# Reading an antibody interface on BolA

An arginine projects from a helix of BolA, a protein from Gammaproteobacteria, and meets the heavy-chain loops of an antibody Fv. Its long side chain offers both a stem to pack against and a charged tip for hydrogen bonds.

Target: MVTTHDIKQWIETGLSESRVISAEGDGHHFEAVVLCPTFEGQTALTRHRLVYNALGSHMQSDIHALSLKTYTPDEYERG

Starting antibody: VH: QVQLQQSGPRLVRPSQTLSLTCAISGDSVSSVATIWSWIRQSPSRGLEWLGRTIVHFPGGNKYAVSVESRITVNPDTSRNQFTLQLNSVTPEDTALYYCARVHPGPNPPEYFDYWGQGTLVTVSS VL: QSALTQPASVSGSPGQSITISCTGTSSDIGRYDNVHWYQQHPDKAPKVLLYEVSKRISGVSSRFSGSKSGNTASLTISGLQAEDQADYHCQSLTSSDVFVFGGGTKLTVL

Here is the predicted structure of the unmutated complex.
């Protein structure tokens, strides 16, 4: 069964410089808040695709659904 | 190699529903972070993006404001295809319809890399 | 009524340079470096030439170049050749995650 710890580890391993600051879920549907400085200048759609690409095959076989909130560190500090 | 093969009617009556299918080979409709779209082209409006689907992505369906009340784009993972449904058509919907993929990565750019062959749909009495 | 504005037509002679403009807003071209250019020959689907303002797709001639200033992106074709005669489209993504195209430009090589 996929855990929120697995989600955090997979994202941080697959997306350089990222940090998952919260992850929640019930084993099928997950939410994660992801910080990454490389999100600067990118649309929300591209940021989400970067995270999904970092998860790779886990999104097809292990994770049923994942919703995301994506920030640069600077964006997160202001909010 | 990725190929997108379109099928569907070429003549539709006003007020009916236009239904088109895009069959995918060399890729999966459920591929990670991959965006599948419908685009149409007419002499008067040029290329016009209609909508997209991203399988397993919350909020993965999104549509252009101009058609959002009439359009549905649905993936079909069992047949490896996705469909366009456009309700209540008028002659203004006469166009050459394409399905297309947005490039999946790396550092995923936001351009359409593979296109179907096109289906010319005429809406006429 | 296209979201991005292009001239309807441009012409040039073989060997010359021409520029095609694509004007958007501060919520698309003015905000992101996500402007892409497509070439479309008759009876064919569009084919991407440049992406992210100025990056060439592998195999595309260095005669094709791109730039952006403010809300306006430009495609420049130097050393025009007969096979460059085609329609050219620009495309972007808005801050609302909507894909938008320009109205298209017909290039005639005289």
């Amino acid at each position: 069964m996929v855990t929120t710890h697995d989600i955090k580890q997979w994202i941080e391993t697959g997306l350089s410089e990222s940090r998952v600051i919260s992850a929640e879920g019930d084993g099928h549907h997950f939410e994660a808040v992801v910080l990454c400085p490389t999100f600067e200048g990118q649309t929300a759609l591209t940021r989400h695709r970067l995270v999904y690409n970092a998860l790779g095959s886990h999104m097809q076989s292990d994770i049923h659904a994942l919703s995301l909130k994506t920030y640069t560190p600077d964006e997160y500090e202001r909010g | 190699q990725v190929q997108l093969q379109q099928s569907g009617p070429r003549l539709v009556r006003p007020s009916q529903t236009l239904s088109l299918t895009c069959a995918i080979s060399g890729d999966s409709v459920s591929s990670v972070a991959t965006i599948w779209s419908w685009i149409r082209q007419s002499p008067s409006r040029g290329l016009e993006w209609l909508g997209r689907t991203i399988v397993h992505f919350p909020g993965g369906n999104k549509y252009a404001v101009s058609v959002e009340s009439r359009i549905t784009v649905n993936p079909d993972t069992s047949r490896n295809q996705f469909t366009l449904q456009l309700n209540s058509v008028t002659p203004e919907d006469t166009a050459l319809y394409y399905c297309a993929r947005v490039h999946p990565g790396p550092n995923p750019p936001e351009y359409f890399d593979y296109w179907g062959q096109g289906t010319l749909v005429t809406v006429s009495s | 009524q296209s979201a991005l504005t292009q001239p309807a037509s441009v012409s040039g002679s073989p060997g010359q340079s021409i520029t095609i403009s694509c004007t958007g807003t501060s919520s698309d071209i003015g905000r992101y470096d996500n402007v892409h250019w497509y070439q479309q020959h008759p009876d064919k689907a569009p084919k991407v030439l440049l992406y992210e303002v100025s990056k060439r797709i592998s195999g595309v001639s260095s005669r094709f170049s791109g730039s952006k200033s403010g809300n306006t992106a430009s495609l420049t074709i130097s050393g025009l050749q007969a096979e460059d005669q085609a329609d050219y489209h620009c495309q972007s993504l808005t801050s609302s995650d909507v894909f938008v195209f320009g109205g298209g430009t017909k290039l005639t090589v005289l």

All structures and binding changes here are computed, not measured. Numbering runs sequentially along each chain. Antibody residues are marked heavy or light, and unmarked residues are BolA's. Each variant is built on the running best and compared with it; edits carry forward only where stated.

## The Tyr52 patch and the Arg49 helix

Variant 1. Heavy Ser30 hydrogen-bonds to Gln60 through its backbone, heavy His56 grazes Tyr52, and light Thr94 lacks steady contact. What happens with asparagine, tyrosine and aspartate, respectively, in their places?

Result: A predicted gain, carried forward. Heavy Asn30 keeps the bond, and heavy Tyr56 packs against Met59 and Gln60. Its larger ring may help, though the edits are not separated.

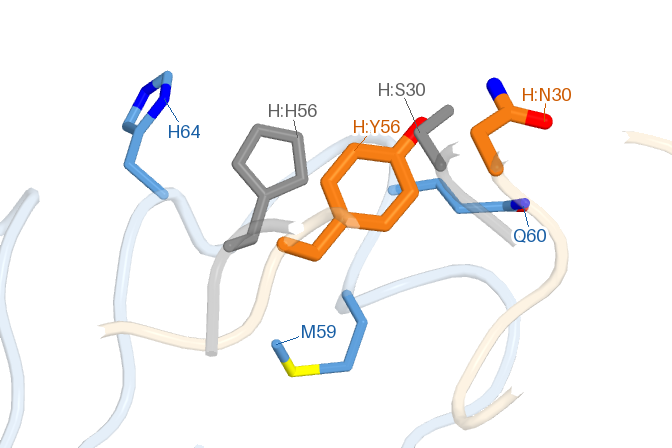
Tyrosine in place of heavy His56 and asparagine in place of heavy Ser30 (old gray, new orange), with target Met59, Gln60 and His64 (blue). Only one of the repeated predictions is pictured each time, with dashes for its possible hydrogen bonds; the description keeps to bonds found in a majority of the models.

Variant 2. Heavy Phe57 lies against His48 and Tyr52, heavy His103's backbone binds Arg49, and heavy Pro106 and Asn107 brush Leu50. How do methionine, glycine, leucine and proline fare in their places?

Result: The set is predicted to be helpful and is kept. Heavy Met57 meets Leu45 and Tyr52. Arg49 bonds to the backbones of heavy Gly103 and, newly, heavy Pro109, but loses its salt bridge to heavy Glu110. The loops may fit the helix better.

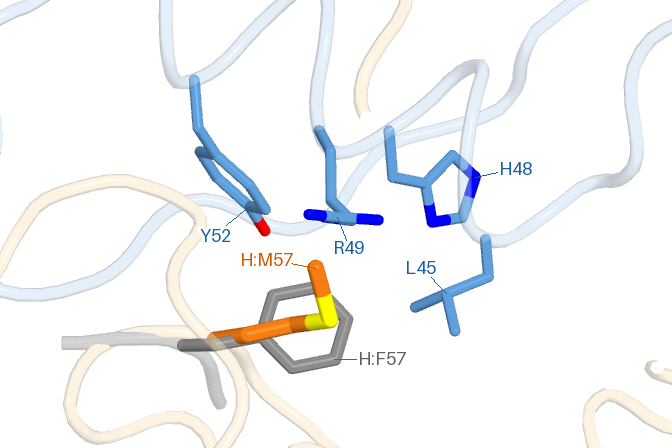
Methionine in place of heavy Phe57, with Leu45, His48 and Tyr52.

Variant 3. What about tyrosine in place of heavy Pro108, which covers Thr46, Arg49 and Leu50, and glutamate in place of heavy Pro109, whose backbone binds Arg49?

Result: A predicted loss. The tyrosine reaches Thr38 and Gln42 instead, and the glutamate finds no steady partner. The prolines probably shape the loop against the helix.

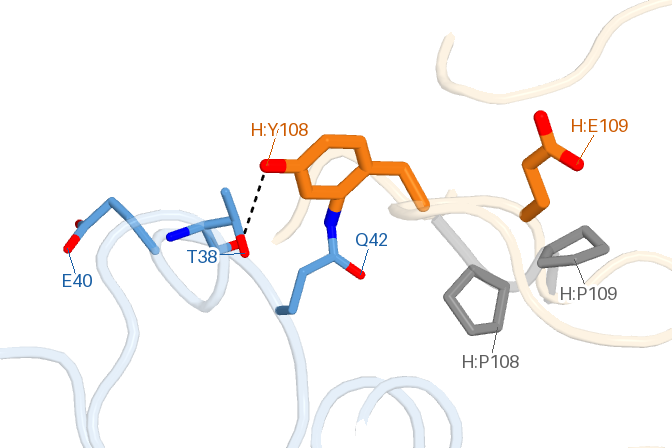
Tyrosine and glutamate in place of heavy Pro108 and Pro109, with Thr38 and Gln42, the old binder overlaid on the new pose.

Variant 4. What follows from serine in place of heavy Pro58, which touches Leu66, and proline in place of heavy Gly59, which lacks steady contact?

Result: A predicted gain makes this the running best. Heavy Ser58 and Tyr56 form backbone hydrogen bonds with Leu66, and the serine also engages Ser67. Removing proline frees a backbone NH, which may suit this strand.

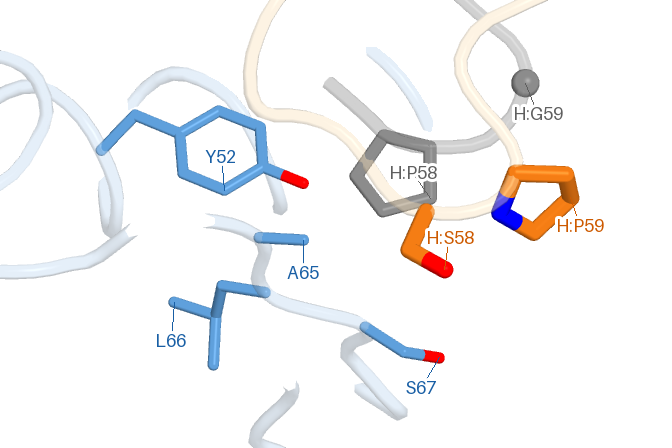
Serine and proline in place of heavy Pro58 and Gly59, with Leu66 and Ser67.

## Around the first heavy loop

Variant 5. Heavy Ser31 grazes Gln60, while heavy Thr34 and light Ile57 lack steady contact. What do lysine, valine and leucine do in their places?

Result: They are predicted to be harmless but bring no gain, and are dropped. The lysine still only grazes Gln60, consistent with a peripheral role.

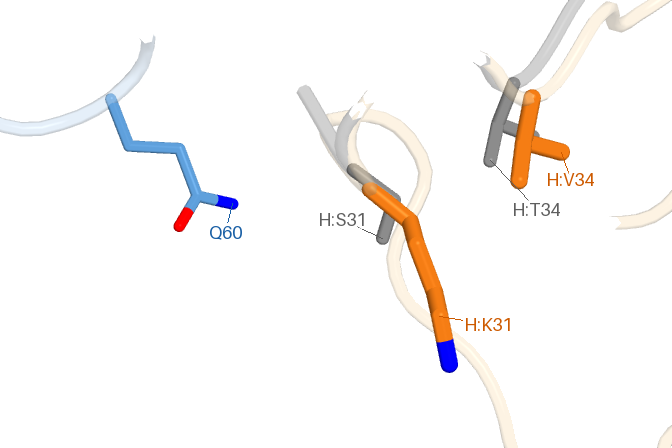
Lysine and valine in place of heavy Ser31 and Thr34, with Gln60.

Variant 6. Heavy Val32 touches Tyr52 and Gln60, heavy Ala33 binds Arg49, and heavy Ile35 spans Leu45 and Arg49. What if serine, tryptophan and glutamine take their places?

Result: A large predicted loss, with no reliable model of the complex. Crowding and lost nonpolar packing are both plausible.

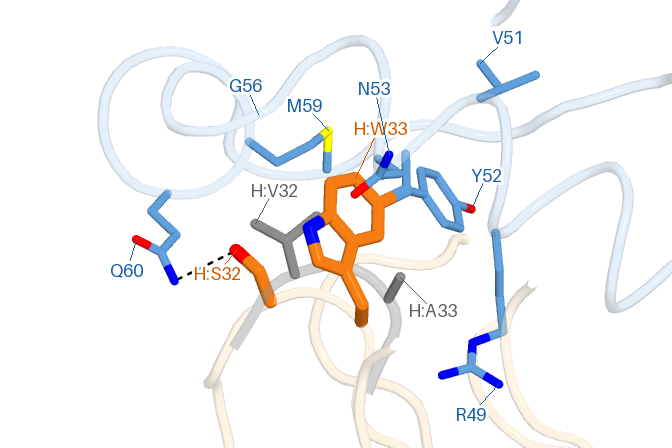
Serine and tryptophan in place of heavy Val32 and Ala33, with Arg49, Tyr52 and Gln60.

Variant 7. Heavy Ser31 skims Gln60, heavy Thr34 has no steady partner, and heavy Ile54 brushes Leu45. How about lysine, valine and alanine in their places?

Result: These are predicted to be helpful and join the running best. Comparison with variant 5 points toward heavy Ala54, but the contacts leave the reason unclear, as it makes no steady ones. Heavy Pro108 gains a backbone bond to Thr46, while the Leu66 bonds disappear.

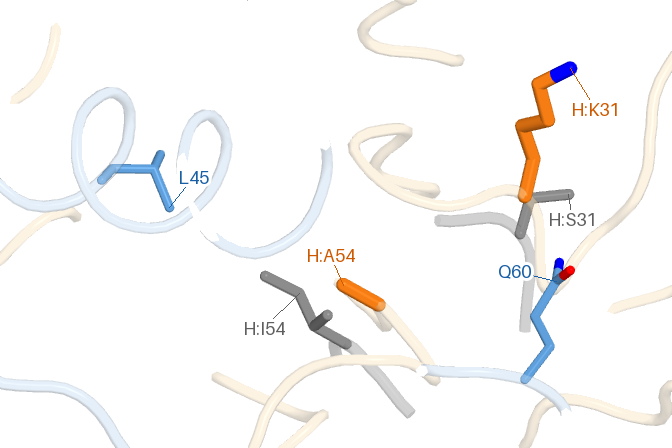
Lysine and alanine in place of heavy Ser31 and Ile54, with Leu45 and Gln60.

Variant 8. Heavy Asn30's backbone binds Gln60, heavy Val34 lacks steady contact, and heavy Ser58 rests on Ser67. What if serine, threonine and proline return in their places?

Result: The return is predicted to be harmful. Heavy Pro58 touches Leu66 and Ser67, and heavy Ser30 loses the Gln60 bond. Serine made that bond originally, so the cause is uncertain.

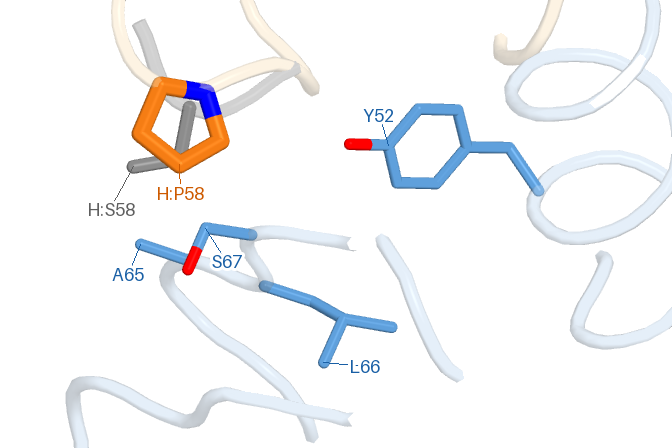
Proline in place of heavy Ser58, with Leu66 and Ser67.

## Around Thr43, Leu45 and Thr46

Variant 9. Heavy Ala33 contacts Arg49 and Asn53, heavy Ile35 spans Leu45 and Arg49, and light Tyr32 covers Gly41 through Thr43. What comes of aspartate, phenylalanine and asparagine in their places?

Result: A large predicted loss, despite a salt bridge from heavy Asp33 to Arg49. Light Asn32 scarcely reaches the target, and heavy Met57 leaves Leu45. Lost packing may outweigh the charge pairing.

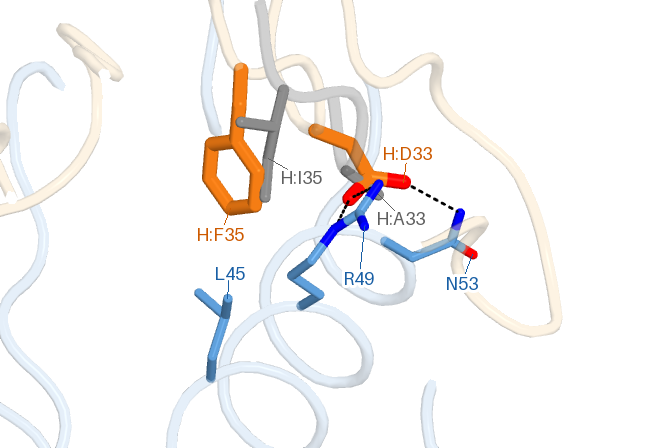
Aspartate and phenylalanine in place of heavy Ala33 and Ile35, with Leu45, Arg49 and Asn53.

Variant 10. Heavy Asn30 binds Gln60, heavy Ile35 touches Leu45 and Arg49, and heavy Glu110 hydrogen-bonds to Thr43 and Thr46. How do valine, threonine and serine fare in their places?

Result: They are predicted to be very harmful, and the binding pose becomes uncertain. Serine may be too short to reach the target's threonines.

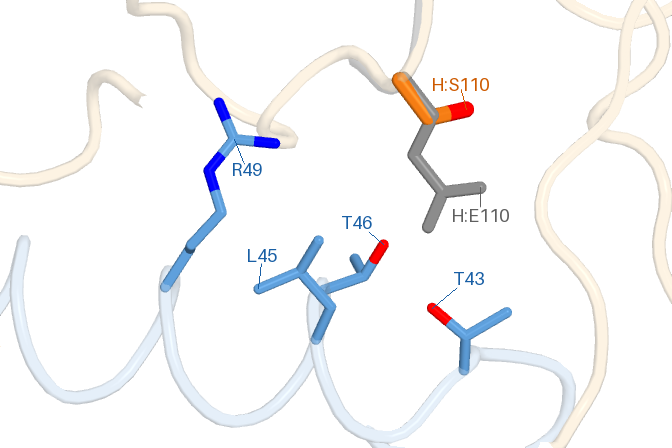
Serine in place of heavy Glu110, with Thr43 and Thr46.

Variant 11. Heavy Val32 meets Tyr52 and Gln60, heavy Pro109 binds Arg49, and heavy Glu110 holds Thr43 and Thr46. What about tyrosine, tyrosine and aspartate in their places?

Result: The predicted loss is large. Heavy Tyr32 spreads its contacts but leaves Tyr52, and heavy Tyr109 keeps the backbone bond. Heavy Asp110 loses the threonines, suggesting that charge cannot substitute for reach.

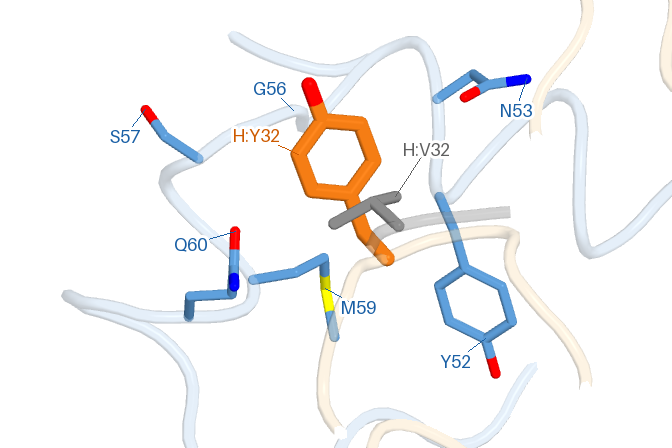
Tyrosine in place of heavy Val32, with Tyr52, Asn53 and Gln60.

Variant 12. Heavy Ser58 touches Ser67, heavy Glu110 binds Thr43 and Thr46, and light Phe99 leans on Leu45. What if valine, serine and leucine take their places?

Result: The combination is predicted to be very harmful and yields no dependable pose. Shortening heavy Glu110 is again a suspect, though never tested alone.

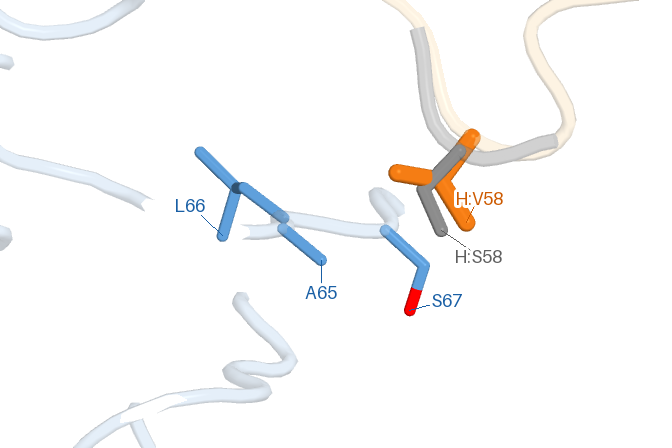
Valine in place of heavy Ser58, with Leu66 and Ser67, the variant overlaid on the earlier pose.

Variant 13. Heavy Met57 covers Leu45, Arg49 and Tyr52, heavy Pro108 contacts Thr46, Arg49 and Leu50, and light Asp97 skims Ala44 and Leu45. What do isoleucine, glutamate and methionine do in their places?

Result: A large predicted loss. Heavy Ile57 keeps the same partners and light Met97 packs closer, but heavy Glu108 only grazes Arg49. Heavy Pro109's Arg49 bond and heavy Glu110's Thr43 bond vanish, suggesting an unsettled loop.

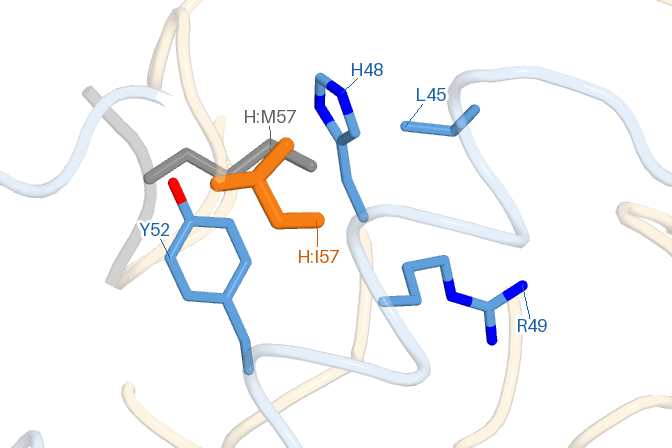
Isoleucine in place of heavy Met57, with Leu45, Arg49 and Tyr52.

Variant 14. How about tyrosine in place of heavy Ile35, against Leu45 and Arg49, and asparagine in place of heavy Leu106, which brushes Leu50 and Asn53?

Result: The pair is predicted to be very harmful. The tyrosine keeps isoleucine's partners, but heavy Met57 loses Leu45 and heavy Pro108 its Thr46 bond. Variant 9 shows the same pattern, so a ring here may displace its neighbours.

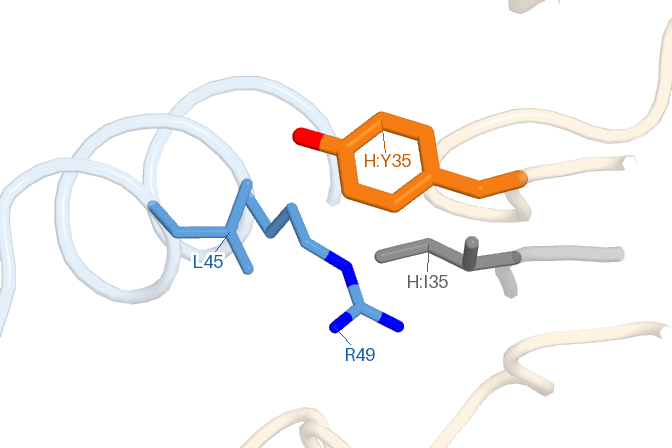
Tyrosine in place of heavy Ile35, with Leu45 and Arg49.

Variant 15. Heavy Val32 touches Tyr52 and Gln60, heavy Ile35 meets Leu45 and Arg49, heavy Ser58 rests on Ser67, and light Tyr32 covers Gly41 through Thr43. What follows from threonine, leucine, lysine and phenylalanine in their places?

Result: A large loss is predicted. Light Phe32 preserves its packing, but heavy Thr32 trades Gln60 for Met59, heavy Lys58 moves to His29, and heavy Leu35 loses Arg49. Isoleucine's particular branching may matter.

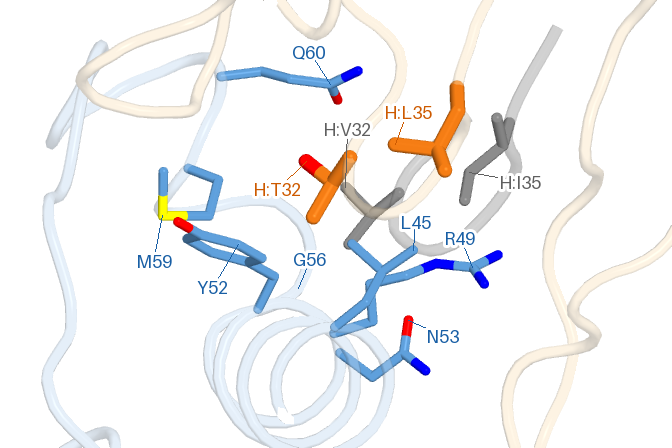
Threonine and leucine in place of heavy Val32 and Ile35, with Leu45, Arg49 and Tyr52.

## Tyr52, Met59 and the neighbouring strand

Variant 16. Heavy Lys31 grazes Gln60, heavy Val32 packs against Tyr52 and Gln60, and heavy Ser58 meets Ser67. How do isoleucine, alanine and threonine fare in their places?

Result: A predicted loss, although heavy Thr58 adds hydrogen bonds to Tyr52 and Leu66. Heavy Ala32 loses Tyr52 and may be too small to fill valine's space.

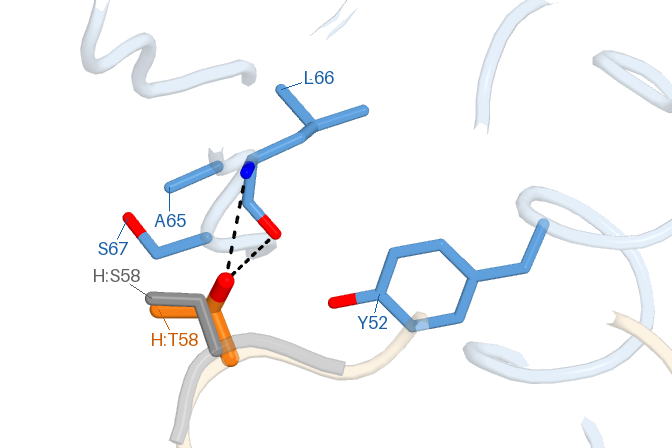
Threonine in place of heavy Ser58, with Tyr52, Leu66 and Ser67.

Variant 17. Heavy Ala33 contacts Arg49 and Asn53, heavy Tyr56 lies on Tyr52 and Met59, and heavy Ser58 touches Ser67. What about aspartate, arginine and isoleucine in their places?

Result: They are predicted to be very harmful. The aspartate pairs with Arg49, the arginine binds the Met59 and Gln60 backbones, and the isoleucine lines the strand. Heavy positions 32 and 56 lose Tyr52, however, and burying new charges may be costly.

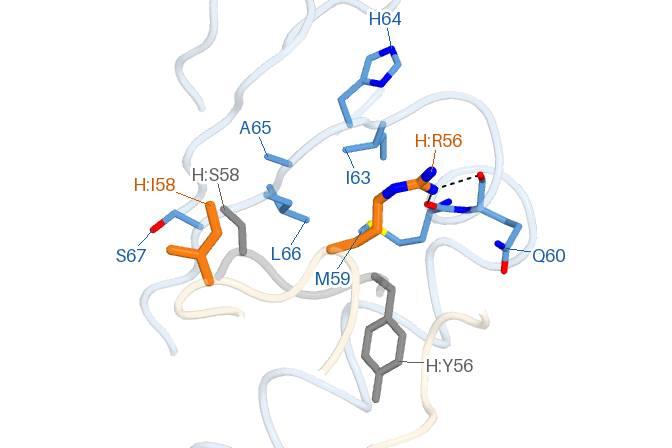
Arginine and isoleucine in place of heavy Tyr56 and Ser58, with Met59, Gln60 and Leu66.

Variant 18. What happens with histidine in place of heavy Tyr56, against Tyr52 and Met59, and asparagine in place of light Asp33, which lacks steady contact?

Result: A predicted loss. Light Asn33 has no steady partner either, while heavy His56 keeps Met59 but loses Tyr52. As in variant 1, the larger ring appears preferable.

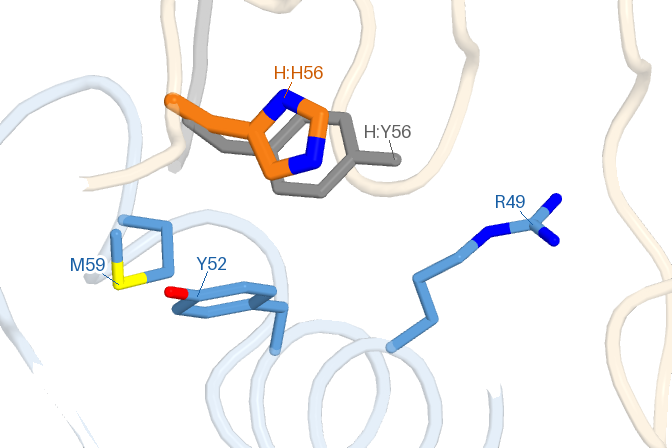
Histidine in place of heavy Tyr56, with Tyr52 and Met59.

## The whole interface

Variant 7 is the overall best, a large predicted gain over the start. It also carries the edits of variants 1, 2 and 4.

Final antibody: VH: QVQLQQSGPRLVRPSQTLSLTCAISGDSVNKVAVIWSWIRQSPSRGLEWLGRTAVYMSPGNKYAVSVESRITVNPDTSRNQFTLQLNSVTPEDTALYYCARVGPGLPPPEYFDYWGQGTLVTVSS VL: QSALTQPASVSGSPGQSITISCTGTSSDIGRYDNVHWYQQHPDKAPKVLLYEVSKRISGVSSRFSGSKSGNTASLTISGLQAEDQADYHCQSLDSSDVFVFGGGTKLTVL

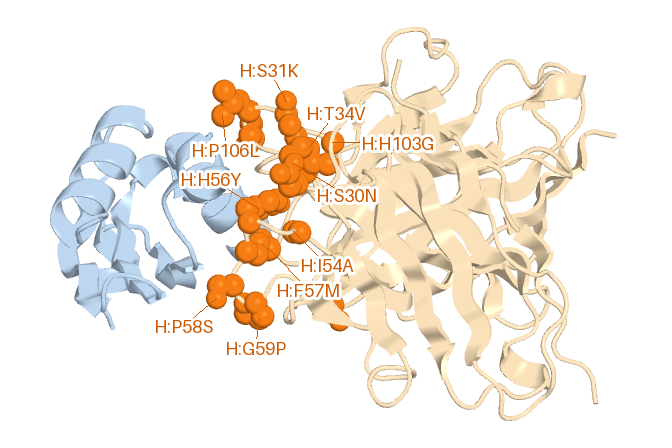
The final complex, with BolA pale blue, the antibody pale orange and side chains that differ from the start as orange spheres.

The predictions favor surrounding Arg49 with backbone hydrogen bonds, from heavy Ala33, Gly103 and Pro109, and nonpolar packing, from heavy Ile35, Met57 and Pro108. Leu45 suits hydrophobic partners, including light Leu93 and Phe99. Thr43 and Thr46 suit an acceptor with the reach of heavy Glu110, with an aromatic ring at light 32 covering the adjacent loop. Around Tyr52, they favor compact heavy Val32 and broad heavy Tyr56, with small heavy Ser58 at the strand.

Because edits come in groups, these preferences are inferences. The predictions argue against reshaping heavy Ile35 or Val32, shortening heavy Glu110, replacing heavy Pro108, or trading snug packing for a salt bridge to Arg49.